Engineer: The chemical problem here is a mixed surface. The target is a bacterial sugar ABC transporter ATP-binding protein, and the chosen site puts several lysines and arginines beside an exposed phenylalanine and a glycine-rich loop that has few side chains to hold. One small helical protein has to satisfy all three. These are the sequences.

Target: MNESGTPERQSPQAGKKGRSKRVETEILLEKINKSFGSVRALEEVTLCIEKGLTTAIVGDNGSGKSTLIKILSGNLRPDSGSITVGGRRWSRLGIAQALRLGIRTVYQDLSLDNCKNSYENVFLGCERMRGCFLDRAAMRRETEALLRRLEIHIPDLELPVRFLSGGQRQGLAIARALRTPGSALLLDEPTAAMGIRESHQTLELLKRLRAEGVTQVLVSHNIFQVFDAADRIYVMRSGKMVADVMTKSSSPEQLHALILAQENREVAG
Starting binder, 74 residues: SSLSKKEFRRKYKRYIRRIFKDLYPLFFDEDGKKIDEYEENLSAFLDWLVERDGLTEEQRKELEKIFDEVAEEN

Backbone model:
């Protein structure tokens, strides 16, 4: 069964001129709630992740970003609300369901095995086999092709990943997430604990992925960095969504002013 | 944080004890048995607390131990 009956087309070539791109919703969260006892981690959270765009979710400490990414990745059941992916609705996604739907998550800790090399990490848990033995040559070749396509430079794929730079490790984690086709890439604080150079390289990679039509969700505490990479920005505070703007029709200063106005309204009652 | 490990444990053990009755249904059924979602709820609660207070990975590991200690008391 086709989606809406209206095909979505992307042309990586000359189709850019004169073509209007229909924007579909990839993932829709509606009225998501989650509490840990008396603590409301998420309150009536509604957001739309549009296919082929980069959607940022920004918030300070205690905003609920970690809770939200766990719900999106299938690692946590919301108390109420709904999750719609590709037009189909669920009360929760489980981990297996999220993976089947093509939702891939790169966590801040990257979850790389520091004692394994690059291709061993890319294929961890899904190693290529030749009979009873690992097919290292196949894994190496596939990893080389993947890294080349993503323009990620790792000169020695045999080197244990503990010896790679933070930017190289980040790139490798993204490559692992993109090894199989997917519907959305969730990135949890992808520039945290990085210097300016590595952060810039990571943001440029995300822009290239966006240009290739990869749907991305960028979870971050840095409002200014997300203006560089994202098409749409949701701001969270204290478990609530307090702002929703398109990047091209706003600025970091305007968004900050909007957040402050919302805070004053809440305090004044 | 500049808190010593001892001070950190004392602070968070007191906190978790204080709210534990409110947390209980996320972890245990009416018969006092762990629910199926125990580990997912624990991971999410600890991650939420880490986010709120800006804690390190080492401190998160310590929080997990603290939670287990409080859960055993109840």
């Amino acid at each position: 069964m086709n989606e809406s009956g209206t095909p979505e087309r992307q042309s990586p070539q000359a189709g850019k001129k004169g073509r209007s791109k229909r924007v579909e919703t990839e993932i829709l969260l509606e009225k998501i709630n989650k509490s840990f006892g008396s603590v409301r981690a998420l309150e009536e959270v509604t957001l739309c992740i549009e296919k082929g765009l980069t959607t940022a979710i920004v918030g300070d400490n205690g905003s609920g970003k970690s809770t939200l990414i766990k719900i999106l990745s299938g690692n946590l059941r919301p108390d109420s609300g709904s999750i719609t992916v590709g037009g189909r609705r669920w009360s929760r996604l489980g981990i297996a369901q999220a993976l089947r739907l093509g939702i891939r998550t790169v966590y801040q800790d990257l979850s790389l095995d520091n004692c394994k090399n690059s291709y061993e990490n890319v294929f961890l848990g899904c190693e290529r086999m030749r009979g009873c033995f690992l097919d290292r040559a196949a894994m190496r070749r596939e990893t080389e092709a993947l890294l080349r396509r993503l323009e990620i430079h790792i000169p020695d794929l045999e080197l244990p990943v503990r010896f790679l730079s933070g930017g190289q490790r980040q790139g490798l984690a993204i490559a692992r997430a993109l090894r199989t086709p997917g519907s959305a890439l969730l990135l949890d604080e992808p520039t945290a604990a990085m210097g300016i150079r590595e952060s810039h390289q990571t943001l440029e990679l995300l822009k290239r992925l966006r240009a290739e039509g990869v749907t991305q969700v960028l979870v971050s505490h840095n409002i200014f960095q997300v203006f560089d990479a994202a098409d749409r920005i949701y701001v969270m505070r204290s478990g609530k969504m307090v702002a929703d703007v398109m990047t091209k029709s706003s600025s970091p200063e305007q968004l900050h002013a909007l957040i402050l106005a919302q805070e004053n309204r809440e305090v004044a009652g | 944080s500049s808190l010593s490990k001892k001070e950190f444990r004392r602070k968070y053990k007191r906190y978790i004890r204080r709210i534990f009755k409110d947390l209980y249904p996320l972890f245990f059924d009416e018969d006092g048995k762990k629910i199926d979602e125990y580990e997912e709820n624990l991971s999410a609660f600890l991650d939420w607390l880490v986010e709120r207070d800006g804690l390190t990975e080492e401190q998160r590991k310590e929080l997990e131990k603290i939670f287990d200690e409080v859960a055993e008391e109840n």

Which binder residues meet which part of the site?

Analyst: Everything I can say comes from a structure prediction model scoring the interface, so the structures and the outcomes alike are computed, not measured. In the starting model, binder L23, L26, F45 and W48 cover target F36, with W48 also reaching V39 and A41. Binder E37 and E40 form salt bridges with target R77 and R92, and D47 does the same with K70. Binder E51 hydrogen-bonds to the backbone of the target loop at S63 to S66 and pairs with K65. Binder A44 fits among F36, K70 and L76.

Engineer: Start with E37K, in the loop between the binder's two helices. Is it likely to make the binder stickier toward the target?

Analyst: No, it is predicted to be plainly less sticky, so the template stays as it is. E37 pairs with target R77, while K37 has no lasting contact and the binder settles in a different pose. The likely reason is charge: a lysine would repel that arginine.

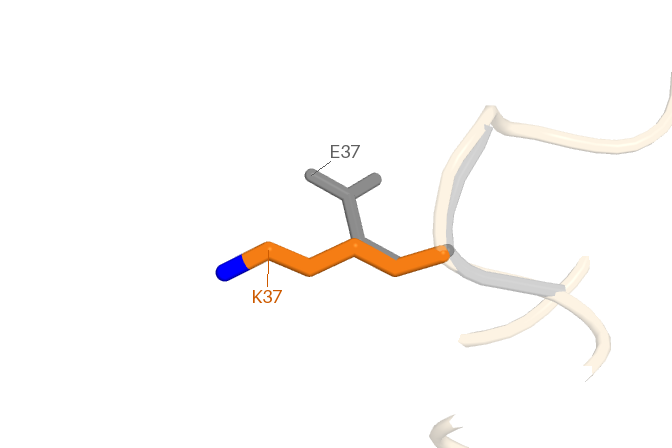
Close-up of E37K, with the old binder laid onto the new pose, the old side chain gray, the new one orange and any target residues blue; none is close enough to be drawn. The close-ups each come from a single predicted structure, whose polar contacts are dashed; the discussion ignores those that don't recur across predictions.

Engineer: Next, a triple mutant: L23I and L26Q on the first helix, with E51S on the second. Does it make this a weaker binder of the target?

Analyst: Yes, much weaker by prediction, and the template is kept. L23 and L26 both rest on target F36, and E51 holds the glycine-rich loop and K65. With all three changed, the model can't place the binder with confidence. Swapping a greasy side chain for a polar one and removing a negative charge could each hurt, but the trio can't say which matters most.

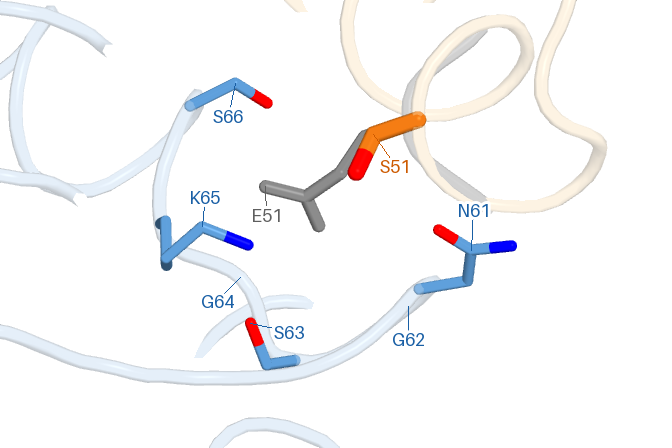
Close-up of E51S, with the variant laid onto the earlier design's pose, showing target N61, G62, S63, G64, K65 and S66.

Engineer: A44Q, on the second helix. Choose one label: beneficial, detrimental or neutral.

Analyst: Detrimental, by a wide predicted margin; the template is unchanged. A44 touches target F36, K70 and L76, and with Q44 the modelled placement is no longer reliable. Glutamine is much larger than alanine, so crowding is a reasonable inference.

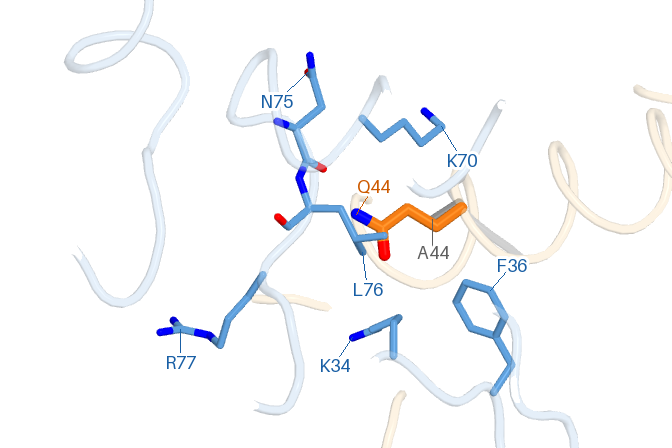
Close-up of A44Q, with the variant laid onto the earlier design's pose, showing target K34, F36, K70, N75, L76 and R77.

Engineer: R14K, on the first helix. Is that likely to make the binder stickier?

Analyst: No, predicted stickiness is about the same, and the template isn't replaced. Neither R14 nor K14 has a steady contact with the target, and both side chains are positively charged, so little would be expected to shift.

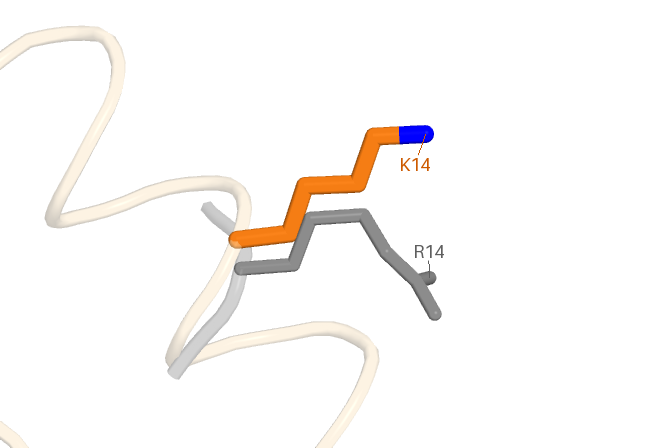
Close-up of R14K; no target residue is close enough to be drawn.

Engineer: Another triple: E37M in the loop, with E40D and E51Q on the second helix. Does this mutant bind the target more weakly?

Analyst: Yes, far more weakly in the predictions, so the template stands. In the template, E37 pairs with target R77, E40 pairs with R92 and hydrogen-bonds to the backbone of R77, and E51 holds the loop and K65. The mutant gets no dependable pose. Two of the changes remove a negative charge facing a basic residue, which probably costs binding, but the shares can't be separated.

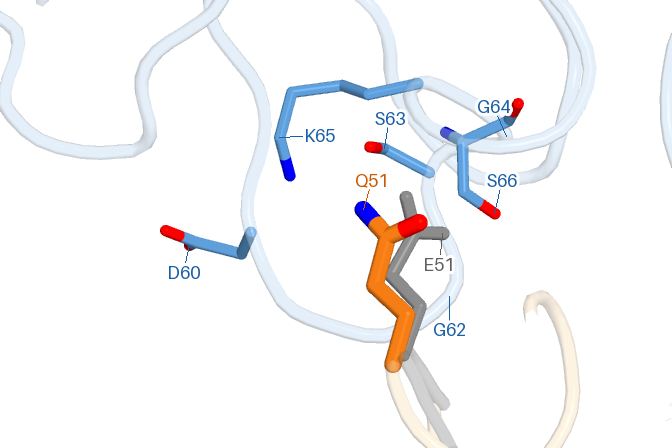
Close-up of E51Q, with the variant laid onto the earlier design's pose, showing target D60, G62, S63, G64, K65 and S66.

Engineer: D47R, in the middle of the second helix. Beneficial, detrimental or neutral?

Analyst: Detrimental, and heavily so by prediction. The template carries on without it. D47 forms a salt bridge with target K70; R47 finds no stable partner, and the whole binder shifts to another pose. Putting a positive charge where K70 already sits is the likely fault.

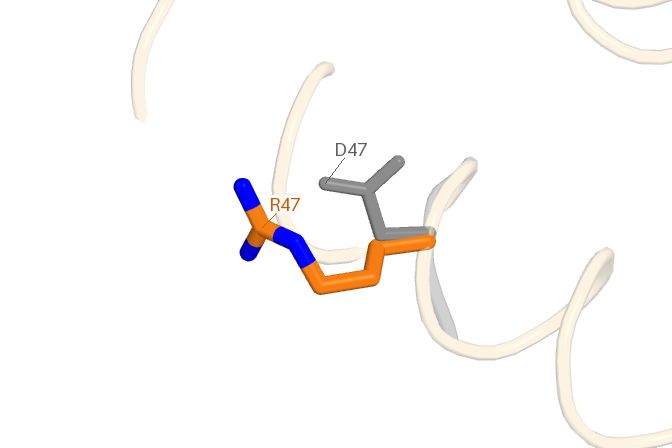
Close-up of D47R, with the old binder laid onto the new pose; no target residue is close enough to be drawn.

Engineer: Back to the loop with E37Y. Is this one likely to be stickier?

Analyst: No, it is predicted to be plainly less sticky, and the template keeps E37. Here the contact itself survives: Y37 lies against target R77 and hydrogen-bonds to it, and binder E40 picks up a contact with L76. What goes is the salt bridge. An uncharged tyrosine probably can't make up for a full negative charge facing an arginine.

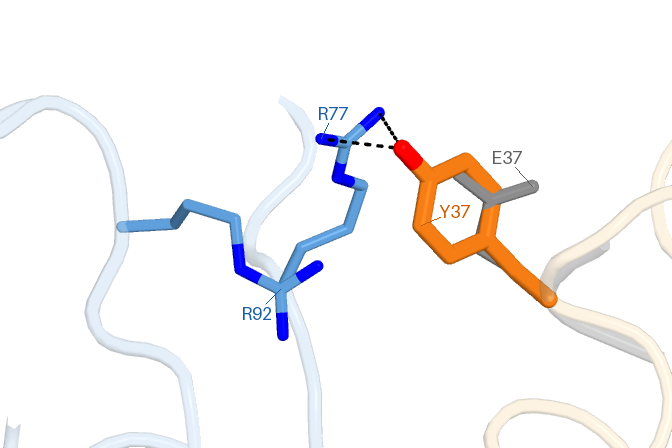
Close-up of E37Y, showing target R77 and R92.

Engineer: R52A, on the second helix right after E51. Does it make the binder weaker?

Analyst: No, it is predicted to be plainly stronger, so R52A joins the template. R52 lies against target G62, whereas A52 makes only slight contact with N61 and G62, and E51 loses its hydrogen bond to the backbone of S63. The contacts thin out, so they don't explain the gain. One possibility is that the site, already rich in positive charge, is better off without another.

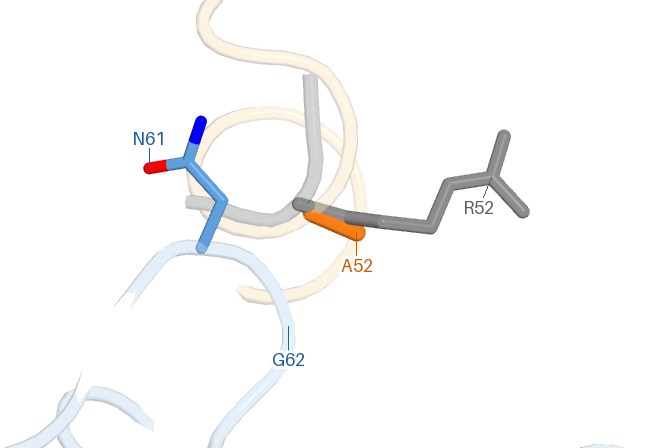
Close-up of R52A, showing target N61 and G62.

Engineer: With A52 in place, E51L. Pick a label.

Analyst: Detrimental, plainly, in the predictions; E51 stays in the template. E51 now hydrogen-bonds to target S63 and S66 and to the backbone of G64 and K65, and keeps its salt bridge with K65. L51 has no steady contact, and the binder moves to a different pose. Leucine can neither hydrogen-bond through its side chain nor carry charge, which fits the loss.

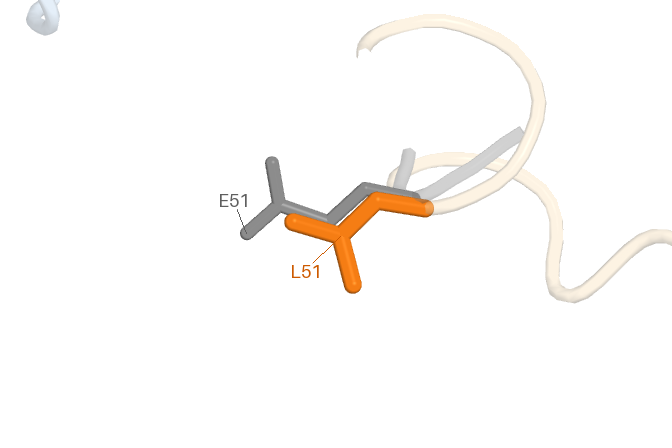
Close-up of E51L, with the old binder laid onto the new pose; no target residue is close enough to be drawn.

Engineer: Then E51Q alone, which keeps the size and polarity but drops the charge. Is it likely to be stickier?

Analyst: No, it is predicted to be far less sticky, and the template is untouched. The glutamate's hydrogen bonds to the target loop and its pairing with K65 give way to a pose the model doesn't trust. Since glutamine can still hydrogen-bond, the negative charge itself seems to matter here.

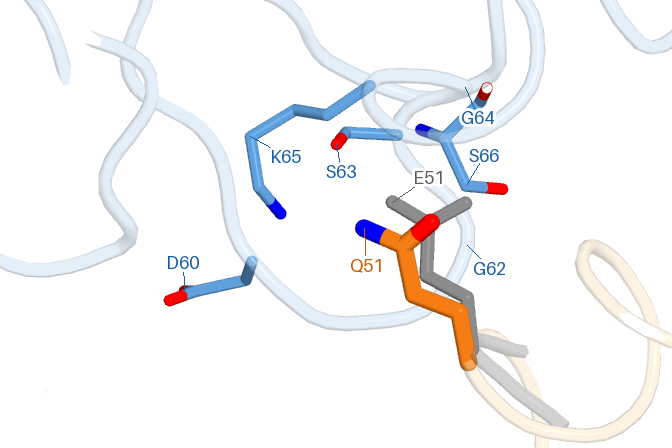
Close-up of E51Q, with the variant laid onto the earlier design's pose, showing target D60, G62, S63, G64, K65 and S66.

Engineer: The same E51Q joined by L26Q on the first helix and S43E on the second. Does this combination weaken binding?

Analyst: Yes, by a large predicted margin, so the template remains. L26 covers target F36, S43 hydrogen-bonds to K70, and E51 grips the loop; the mutant has no trustworthy placement. E51Q does similar damage by itself, so it may account for much of this. Whether L26Q or S43E adds harm stays open.

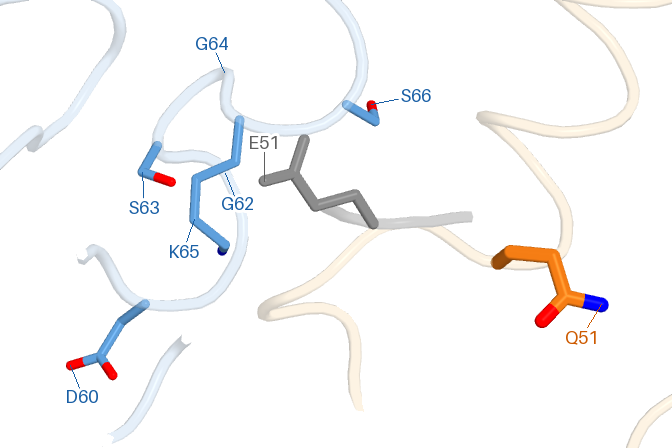
Close-up of E51Q, with the variant laid onto the earlier design's pose, showing target D60, G62, S63, G64, K65 and S66.

Engineer: R14K again, now on the template that carries A52. Which label fits?

Analyst: Beneficial, plainly, by prediction, and K14 enters the template. Yet neither side chain has a steady contact with the target, so the contacts give no reason. The same change made no real difference on the starting design, so its value is uncertain and may depend on the background.

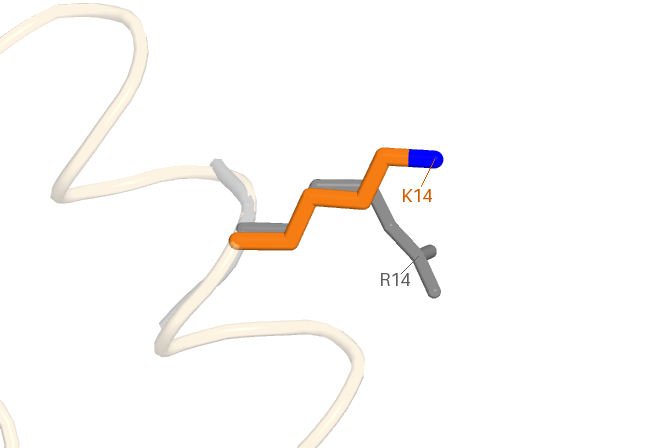
Close-up of R14K; no target residue is close enough to be drawn.

Engineer: R10K is the same kind of swap, one turn earlier on that helix. Is it likely to add stickiness?

Analyst: No, the prediction is essentially unchanged, and R10 stays in the template. Neither R10 nor K10 holds a steady contact with the target, and the positive charge is kept, so a flat result is unsurprising.

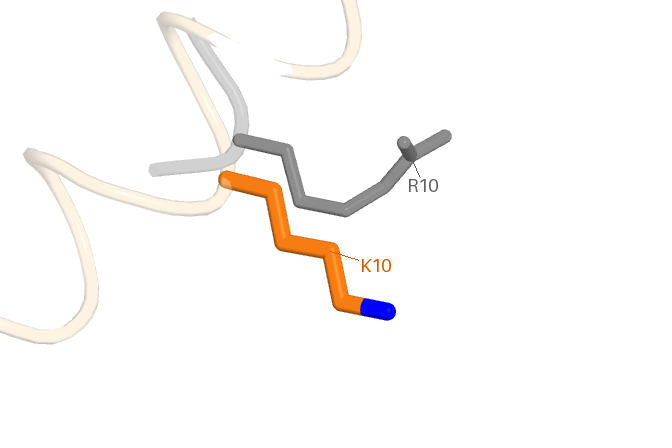
Close-up of R10K; no target residue is close enough to be drawn.

Engineer: A triple: D22E on the first helix, with E40R and A52G on the second. Is the result a weaker binder?

Analyst: Yes, much weaker in the predictions, and none of the three is kept. E22 still touches target G37 and gains a hydrogen bond to the backbone of S38. R40 gives up the salt bridge with R92 and the hydrogen bond to the backbone of R77, meeting N75 and I95 instead. G52 has only a faint contact with G62. Binder S43 also loses its hydrogen bond to K70, and E51 its bond to the backbone of S66. The reversed charge at 40, near two arginines, is a plausible culprit, but it isn't isolated.

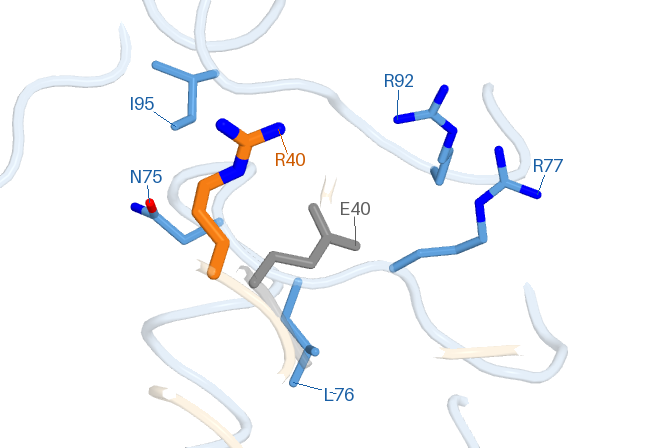
Close-up of E40R, showing target N75, L76, R77, R92 and I95.

Engineer: L26M on the first helix, with D36E and G54N in the loops. Beneficial, detrimental or neutral?

Analyst: Beneficial, plainly, by prediction, and all three changes go into the template. M26 still covers target F36, as L26 does. Position 36 has no steady contact before or after, and position 54 only grazes N61 either way. Elsewhere, E51 gains hydrogen bonds to the backbone of G62 and S63. That fuller hold on the loop may help, but no one change can claim the credit.

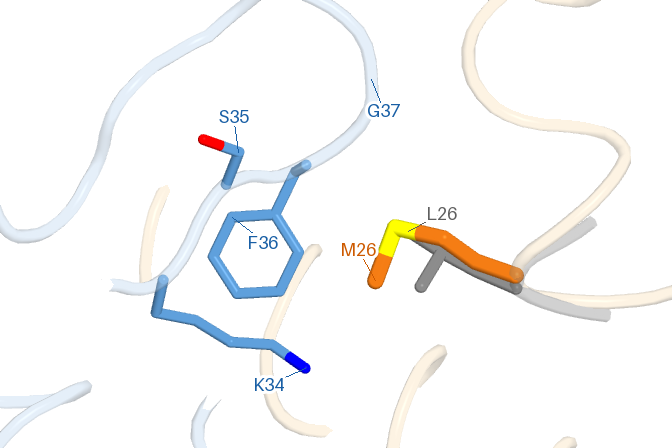
Close-up of L26M, showing target K34, S35, F36 and G37.

Engineer: A44E, then, which places a negative charge near target K70. Is it likely to make the binder stickier?

Analyst: No, it is predicted to be far less sticky, and A44 stays. The alanine's fit among target F36, K70 and L76 is replaced by a placement the model can't support. A44Q fails too, and glutamine is uncharged, so the shared problem is probably size.

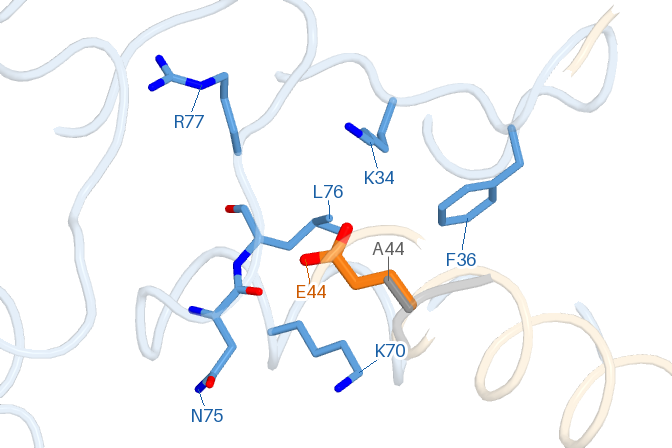
Close-up of A44E, with the variant laid onto the earlier design's pose, showing target K34, F36, K70, N75, L76 and R77.

Engineer: So which design stands at the end?

Analyst: The template with R14K, L26M, D36E, R52A and G54N is the overall best, predicted to bind far better than the starting design through a confidently modelled interface.

Final binder: SSLSKKEFRRKYKKYIRRIFKDLYPMFFDEDGKKIEEYEENLSAFLDWLVEADNLTEEQRKELEKIFDEVAEEN

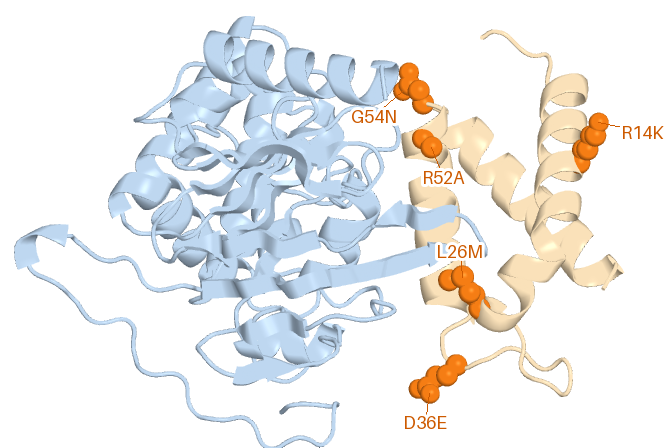
The whole final complex, target pale blue and binder pale orange, with the side chains that differ from the start as orange spheres.

Engineer: What does this target want from a binder?

Analyst: The predictions favor negative charge facing its basic residues. Position 51 matters most clearly: glutamate holds the glycine-rich loop, and both leucine and glutamine fail there as single changes. Position 47 wants its aspartate opposite K70, not an arginine. Position 37 wants glutamate opposite R77, since lysine and tyrosine each do worse. Glutamate at 40 looks right for R77 and R92, though its replacements are only seen in combinations.

Around target F36, the modelled interface keeps greasy side chains at 23, 26, 45 and 48. Methionine at 26 is tolerated within a winning set, while glutamine there appears only in losing sets, so that lesson is tentative. Position 44 should stay small, because both larger side chains fail. At 52, alanine is favored over arginine; glycine is untested alone.

What to avoid, then, is positive charge facing the target's lysines and arginines, bulk at 44, and any trade of the glutamate at 51. Changes away from the interface, such as R14K, can still move the prediction, but the contacts don't say why, so they make poor general rules.